# Mutating a minibinder against a bacterial translation initiation factor

The target is a translation initiation factor from an Elusimicrobiota bacterium, possibly a single domain of it.

Target sequence: MRDKRAGLVAGAPKKRTQTEPVRVSFRRGGKGSGLTLVEKLPMHPAGKEELLKKFKKRLGVGGTVKLGVLELQGDHRAFVKTELEASGYKVKTIG

Starting binder sequence: SREEEKKILEALMDAVEFLGPRVHDGEFKKNPEGYLRKANNLIKITKKMLAESNYKKEKKYYRILLRQLSQAREVILEEIKRQN

Computed backbone of the complex, before any changes:
């Protein structure tokens, strides 16, 4: 009965109108490493930090917000796209 | 008052939301000194707000903004060195 997912994205502190889709991409690192990048999130810096925290907890991975971009260790493009679309965001997956 | 502080916080958040992506995507490279001045000014204001605030929630947000501004400042300074 507990709805933990309702707060995963919906808890963003300020809603903004999207003028372009959220961009979800994967940047390869060395030897099979890499980062999922989430750009163009229509939310304040505090909202980005809260969303990152929820993604990190759900995925069990490291991550940070850097210059307005969410960085998550590993290739999580499908998960991120699904979660953001479930919350009503338009998303473009790259790469 | 807390209401006045919230308005200032909102303005700081808007400014960081403008600055961060433009440093990330390289737009700042057209005028890195201008971006440095903006970043330094925002850091100064945010530090003042953090020091003066009596509200735990707003202080948490000022710390978030300072961390993100420091990241942006570092990238801008590296670009200035590269161009010189």
């Amino acid at each position: 009965m507990r709805d933990k997912r309702a707060g995963l994205v919906a808890g963003a502190p300020k809603k903004r109108t999207q003028t372009e889709p959220v961009r979800v991409s994967f940047r390869r690192g060395g030897k099979g490493s890499g980062l999922t990048l989430v750009e163009k999130l229509p939310m304040h810096p505090a909202g980005k930090e809260e969303l990152l925290k929820k993604f990190k907890k759900r995925l069990g991975v490291g991550g940070t917000v850097k210059l307005g971009v969410l960085e998550l260790q590993g290739d999580h493009r499908a998960f991120v796209k699904t979660e953001l679309e479930a919350s009503g965001y338009k998303v473009k997956t790259i790469g | 008052s807390r209401e006045e502080e919230k308005k200032i916080l909102e303005a700081l958040m808007d400014a960081v939301e403008f600055l961060g992506p433009r440093v990330h995507d390289g737009e700042f490279k057209k005028n890195p000194e201008g971006y440095l001045r903006k970043a330094n000014n925002l850091i100064k204001i945010t530090k003042k707000m953090l020091a003066e605030s009596n509200y735990k929630k707003e202080k948490k947000y000022y710390r978030i903004l300072l961390r993100q501004l420091s990241q942006a400042r570092e990238v801008i300074l590296e670009e200035i060195k590269r161009q010189n």

All structures and outcomes described here are computed predictions, and none comes from an experiment.

1. What does R67→L do in the third helix of the starting binder, our first incumbent? Result: The variant is predicted to bind worse. The binder's R67 forms a salt bridge with E49, on a helix of the target. Leucine has no charge to offer that carboxylate, and the variant cannot be placed reliably on the target. The missing charge pair is a likely cause, and the incumbent keeps its arginine.

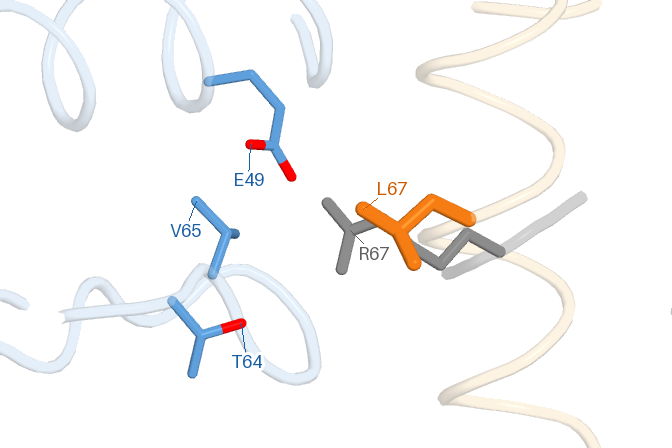
R67→L near target E49, T64 and V65, with the old side chain in gray, the new one in orange and the target's residues in blue. Each close-up shows one of several predicted models, with close polar atoms joined by dashes; the text goes by what most predictions agree on, which may be fewer bonds.

2. How does P21→V, in the binder's first helix, affect the design? Result: This mutation is expected to hurt. P21 only grazes target L67, and with valine the binding position becomes uncertain. Removing a proline often steadies a helix, but this one may help shape the backbone facing the target. Its faint contact does not itself explain the result. The incumbent stays.

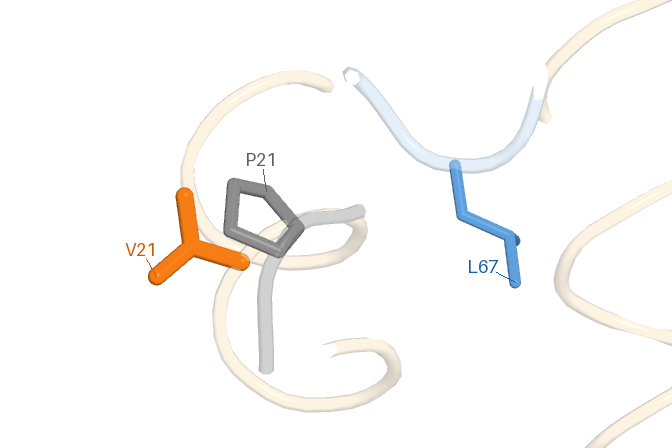
P21→V beside target L67, with the variant overlaid on the earlier design's pose.

3. What happens with D25→E, farther along the first helix? Result: Binding is predicted to improve. The binder's D25 has no lasting contact with the target, whereas E25 forms a salt bridge with K40 in a target loop. Glutamate carries the same charge on a side chain one carbon longer, which apparently brings the lysine within reach. This variant becomes the incumbent.

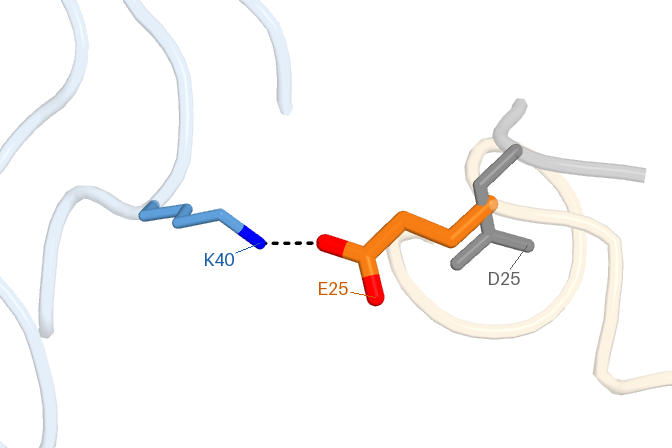
D25→E shown with target K40.

4. How does the incumbent respond to G20→D in its first helix? Result: The variant is predicted to bind much worse. The binder's G20 lies close to target L67 but hardly contacts it, and the aspartate variant has no dependable binding pose. One possible reason is that this design, as it sits on the target, cannot accommodate a charged side chain beside the leucine. The incumbent is unchanged.

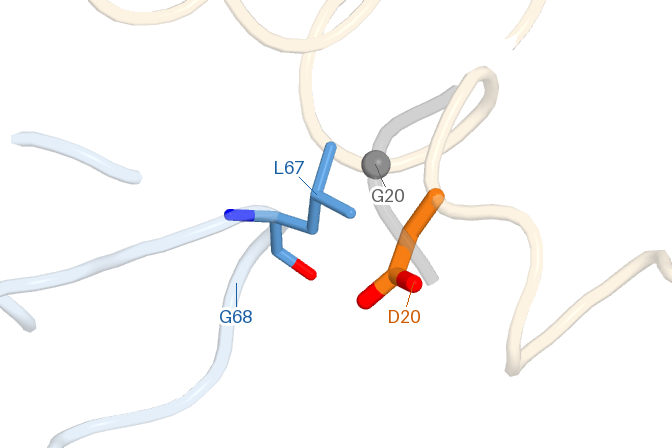
G20→D near target L67 and G68, with the variant superimposed on the earlier design's pose.

5. What is the effect of V23→I, which adds one carbon to a first-helix side chain? Result: The mutation is expected to hurt. Both valine and isoleucine rest against target L67, so the extra bulk finds no new partner. Meanwhile the binder shifts, and its E17 stops packing against target R16. The larger side chain may nudge the helix away from a better fit. Valine is retained.

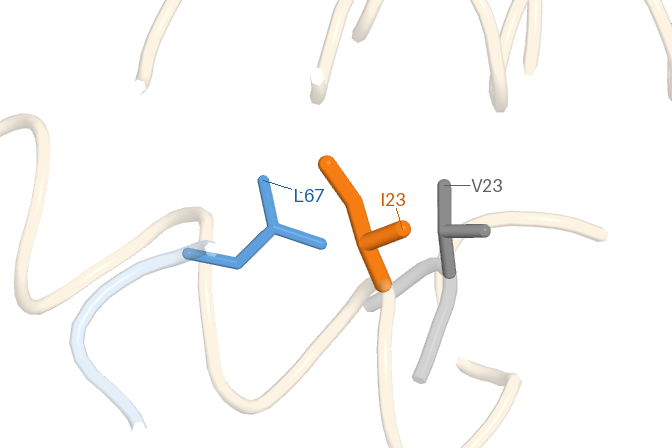
V23→I next to target L67.

6. Does E17→I, also in the first helix, change the prediction? Result: Yes, it is expected to hurt badly. The binder's E17 lies against target R16 and H44 and forms a salt bridge with the arginine. Isoleucine is shorter, branched and uncharged, and the variant has no trustworthy placement. It probably supplies neither the reach nor the charge that suits this polar patch. The incumbent stands.

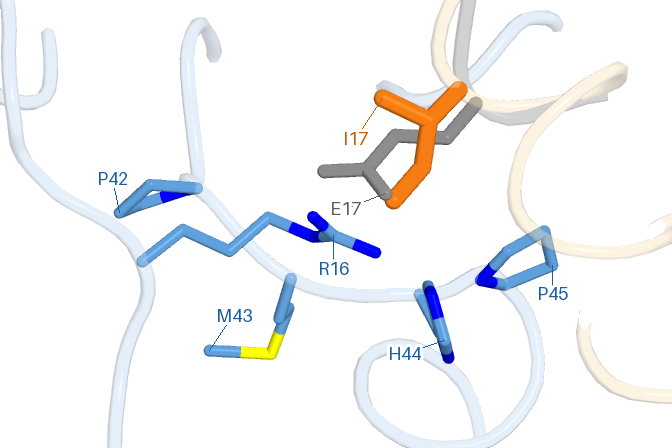
E17→I among target R16, P42, M43, H44 and P45, with the variant overlaid on the earlier design's pose.

7. What comes of M13→F in the first helix? Result: The prediction is for worse binding. In the incumbent, M13 nestles against target H44 and A46. Phenylalanine keeps both and adds target V9 and P45, but the binder's E17 loses its salt bridge with target R16 and its packing against H44. The rigid ring seems to gain local contact at the expense of a neighbor's interactions, so methionine stays.

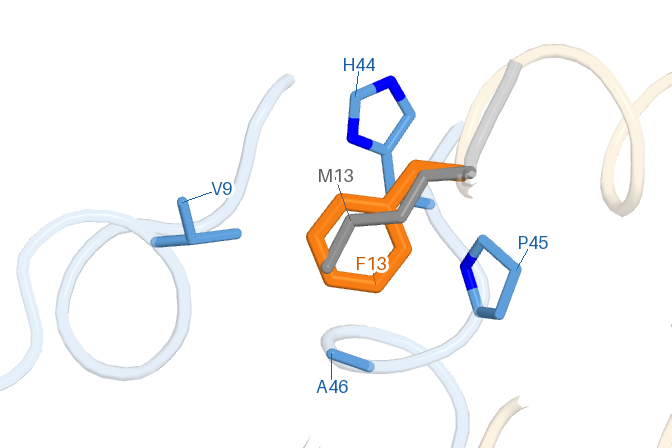
M13→F with target V9, H44, P45 and A46, the old binder overlaid on the new pose.

8. How does the combination E10→D + E25→K + L65→F + Q68→L fare? Result: It is predicted to bind far worse, and its position on the target is unresolved. In the first helix, E10 only brushes target H44, while E25→K puts a positive charge where target K40 had an acidic partner. In the third helix, phenylalanine enlarges the side chain resting on target P45, and leucine cannot make the hydrogen bond that Q68 makes with target E49. Several of these changes could be harmful, but the variant cannot separate them. None is kept.

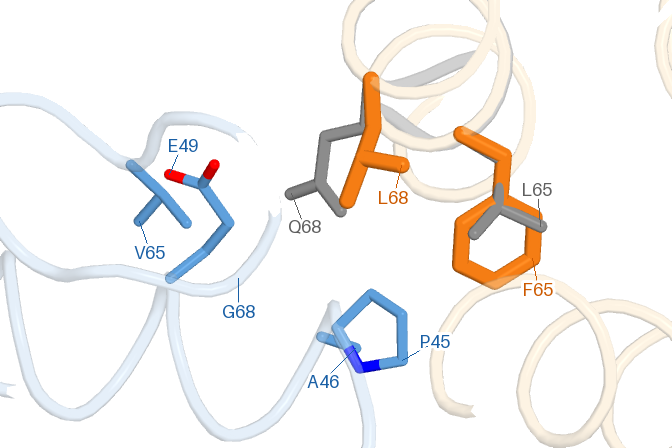
Q68→L and L65→F near target P45, A46, E49, V65 and G68, with the variant superimposed on the earlier design's pose.

9. What does Q68→H do on its own in the third helix? Result: This variant is predicted to bind much better. Like glutamine, histidine hydrogen bonds with target E49, and it also presses against target P45, E49 and V65. The binder shifts, and its E10 now lies against target H44. The ring appears to suit a spot that offers both a polar partner and nonpolar surface. This is the new incumbent.

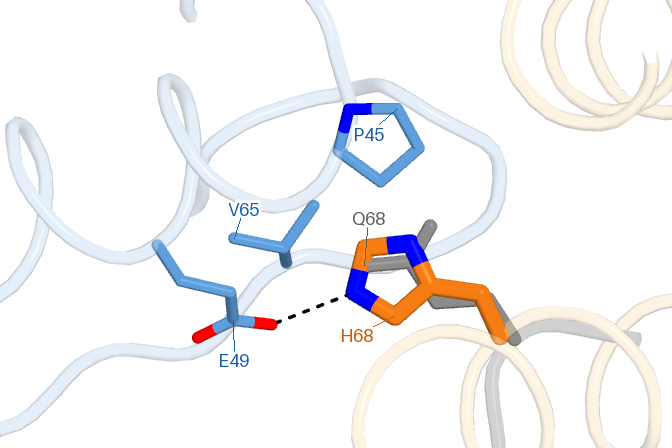
Q68→H with target P45, E49 and V65.

10. What happens when G20→D + P21→E + Q71→I + E78→K are introduced together? Result: The set is expected to help. In the first helix, D20 fits against target L67 and G68, where glycine made only glancing contact with L67. In the third, I71 trades glutamine's hydrogen bond to the backbone of target V65 for nonpolar contact with target L67. Neither E21 nor K78 has a steady target partner. The pose moves: binder I64 gains target A46, E17 loses its packing and backbone hydrogen bond with target M43, and H24 leaves target L67. G20→D was very unfavorable in variant 4, so its effect apparently depends on the surrounding residues and pose. No single mutation can take the credit, and all four enter the incumbent.

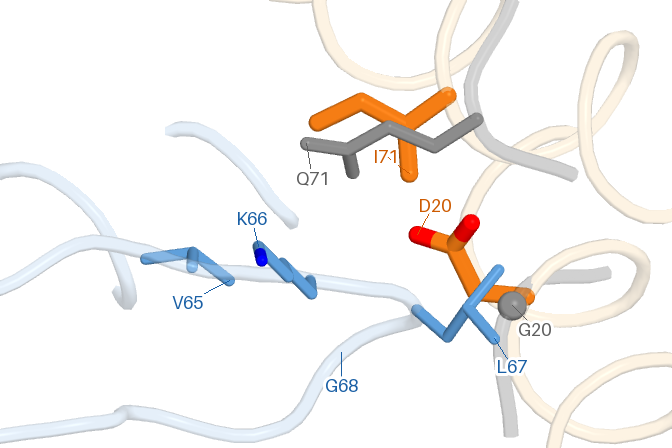
Q71→I and G20→D beside target V65, K66, L67 and G68.

11. How does E17→S + D20→I + K57→E + A72→D compare with the incumbent? Result: Much worse binding is predicted. Serine gives up the salt bridge with target R16 and only skims R16, H44 and P45. I20 keeps target L67 but loses G68. In the third helix, position 57 stays out of steady contact, and position 72 remains at the fringe of target L67. Binder E10 also loses target H44, and V16 loses target P45. The changes at 17 and 20 are plausible culprits, though neither is isolated here. The incumbent holds.

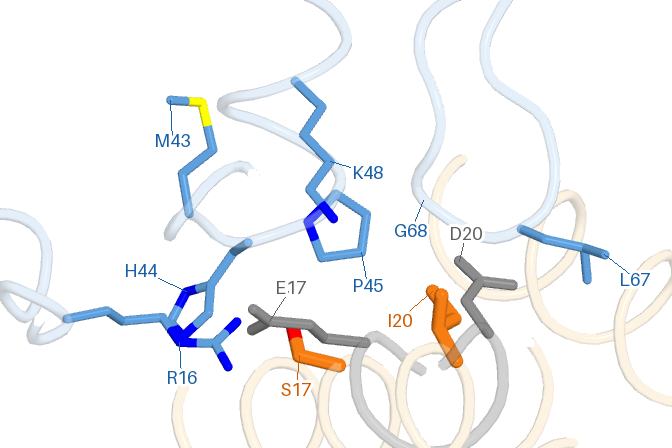
E17→S and D20→I with target R16, M43, H44, P45, K48, L67 and G68.

12. What is the outcome of K6→L + E17→W + Y61→I + A72→V? Result: Predicted binding is about the same. W17 cannot form the salt bridge, but its broad ring spreads over target R16, P42, M43 and H44, which may compensate. I61 keeps target A46 and exchanges target L8 for G11. L6 gains only a faint contact with target L8, and V72, like alanine, hardly meets target L67. Binder M13 and I64 both lose target A46. Gains and losses may cancel, and the mutations are not carried forward.

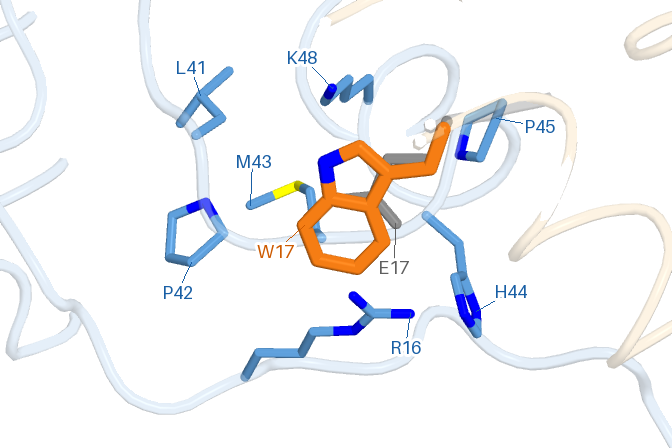
E17→W among target R16, L41, P42, M43, H44, P45 and K48.

13. What does M13→I do in the first helix? Result: It is expected to hurt severely. Methionine spans target H44 and A46, while isoleucine reaches only H44. The binder shifts, its E10 loses contact with target H44, D14 loses its hydrogen bond to that histidine, and V16 leaves target P45. Together with variant 7, this suggests that the site needs methionine's slender, flexible chain, since both a branched side chain and a ring disturb neighboring contacts. The incumbent remains.

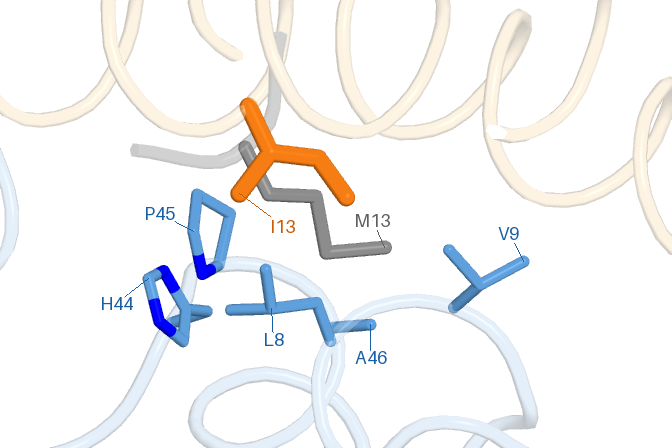
M13→I near target L8, V9, H44, P45 and A46.

14. How does D20→F affect the incumbent? Result: The variant is predicted to bind far worse. Phenylalanine contacts target L67 but lacks aspartate's contact with G68. Binder E17 gains a salt bridge with target K48, yet M13 loses target A46, and both V16 and H68 lose target P45. A nonpolar ring might seem a natural partner for leucine, but here its bulk probably prevents close seating elsewhere. Aspartate is kept.

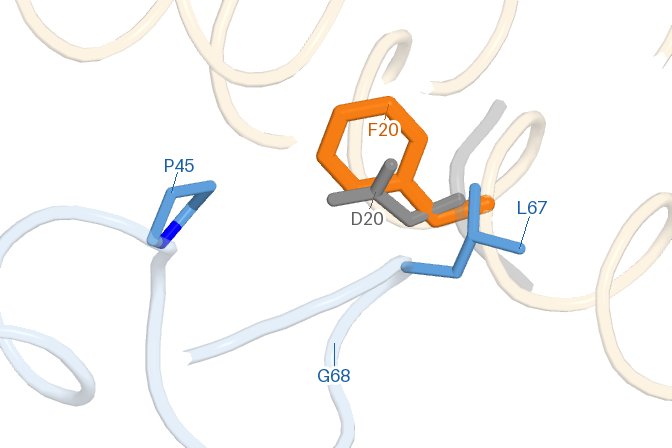
D20→F with target P45, L67 and G68.

15. What follows from I71→Y in the third helix? Result: The mutation is expected to make little difference. Tyrosine preserves isoleucine's contact with target L67 and extends to K66, while binder H24 regains contact with target L67. The site evidently has room for a ring, though the added contacts bring no clear predicted benefit. The incumbent keeps isoleucine.

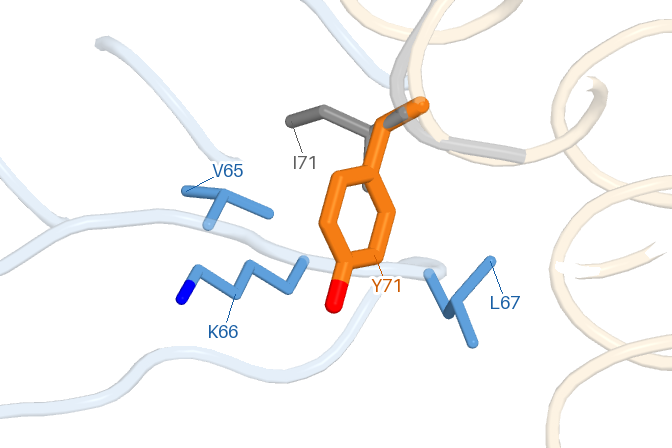
I71→Y beside target V65, K66 and L67.

16. What does H24→Y do in the first helix? Result: Predicted binding is essentially unchanged. The binder's H24 hydrogen bonds with target E39 and leans on V69, both in strands. Tyrosine keeps these interactions and adds packing against target E39 and L67. Either polar ring seems able to fill this role, and histidine stays.

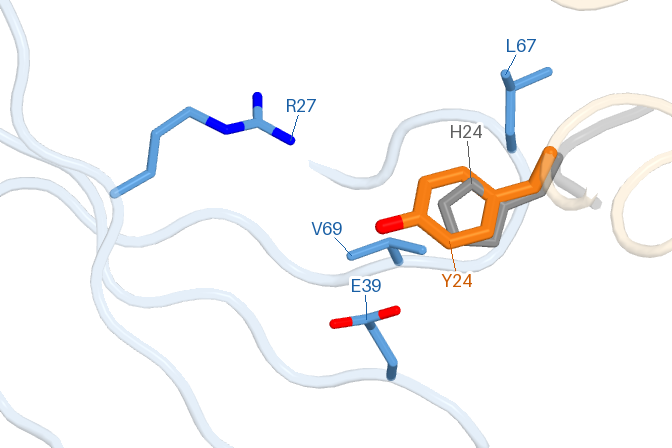
H24→Y with target R27, E39, L67 and V69.

The best design overall is variant 10, which carries G20→D + P21→E + D25→E + Q68→H + Q71→I + E78→K relative to the start. It is predicted to bind much better than the starting binder, and its interface is modelled with confidence.

Final binder sequence: SREEEKKILEALMDAVEFLDERVHEGEFKKNPEGYLRKANNLIKITKKMLAESNYKKEKKYYRILLRHLSIAREVILKEIKRQN

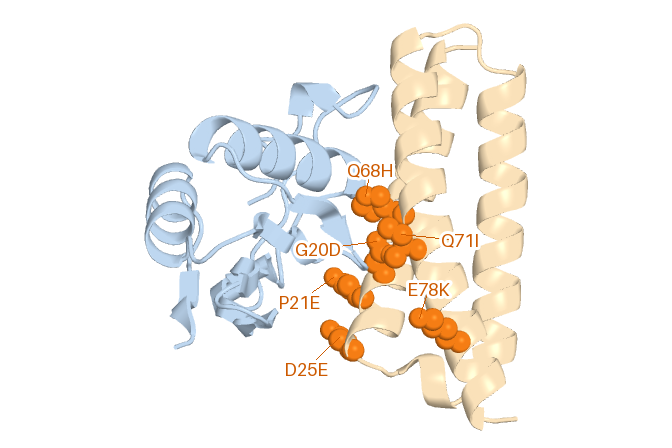
The whole final complex, with the target in pale blue, the binder in pale orange and the side chains that differ from the start as orange spheres.

What does this target want from a binder? The predictions favor close packing around two patches, with polar partners at their edges. The target's H44, P45 and A46 are covered by binder E10, M13, V16, Y61, I64, L65 and H68. Here the models prefer flexible methionine at 13 and histidine at 68, which combines ring packing with a hydrogen bond to target E49. The other patch, target L67, is surrounded by binder D20, V23, I71 and V75. Compact side chains are favored at 20 and 23, with aspartate at 20 succeeding only alongside other changes, while 71 accepts isoleucine or tyrosine.

At the edges, the favored design sets binder D14 and E17 against target R16, E25 against target K40, and R67 against target E49. A polar ring at binder position 24 meets target E39 and V69. Tryptophan at 17 is tolerated in one combination, so broad packing may substitute for that charge pair.

The predictions argue against isoleucine at binder position 13, 17 or 23, phenylalanine at 13 or 20, and leucine at 67; valine at 21 also fares worse than the starting proline. Extra contacts at one position are not expected to help when they cost the neighboring residues their fit.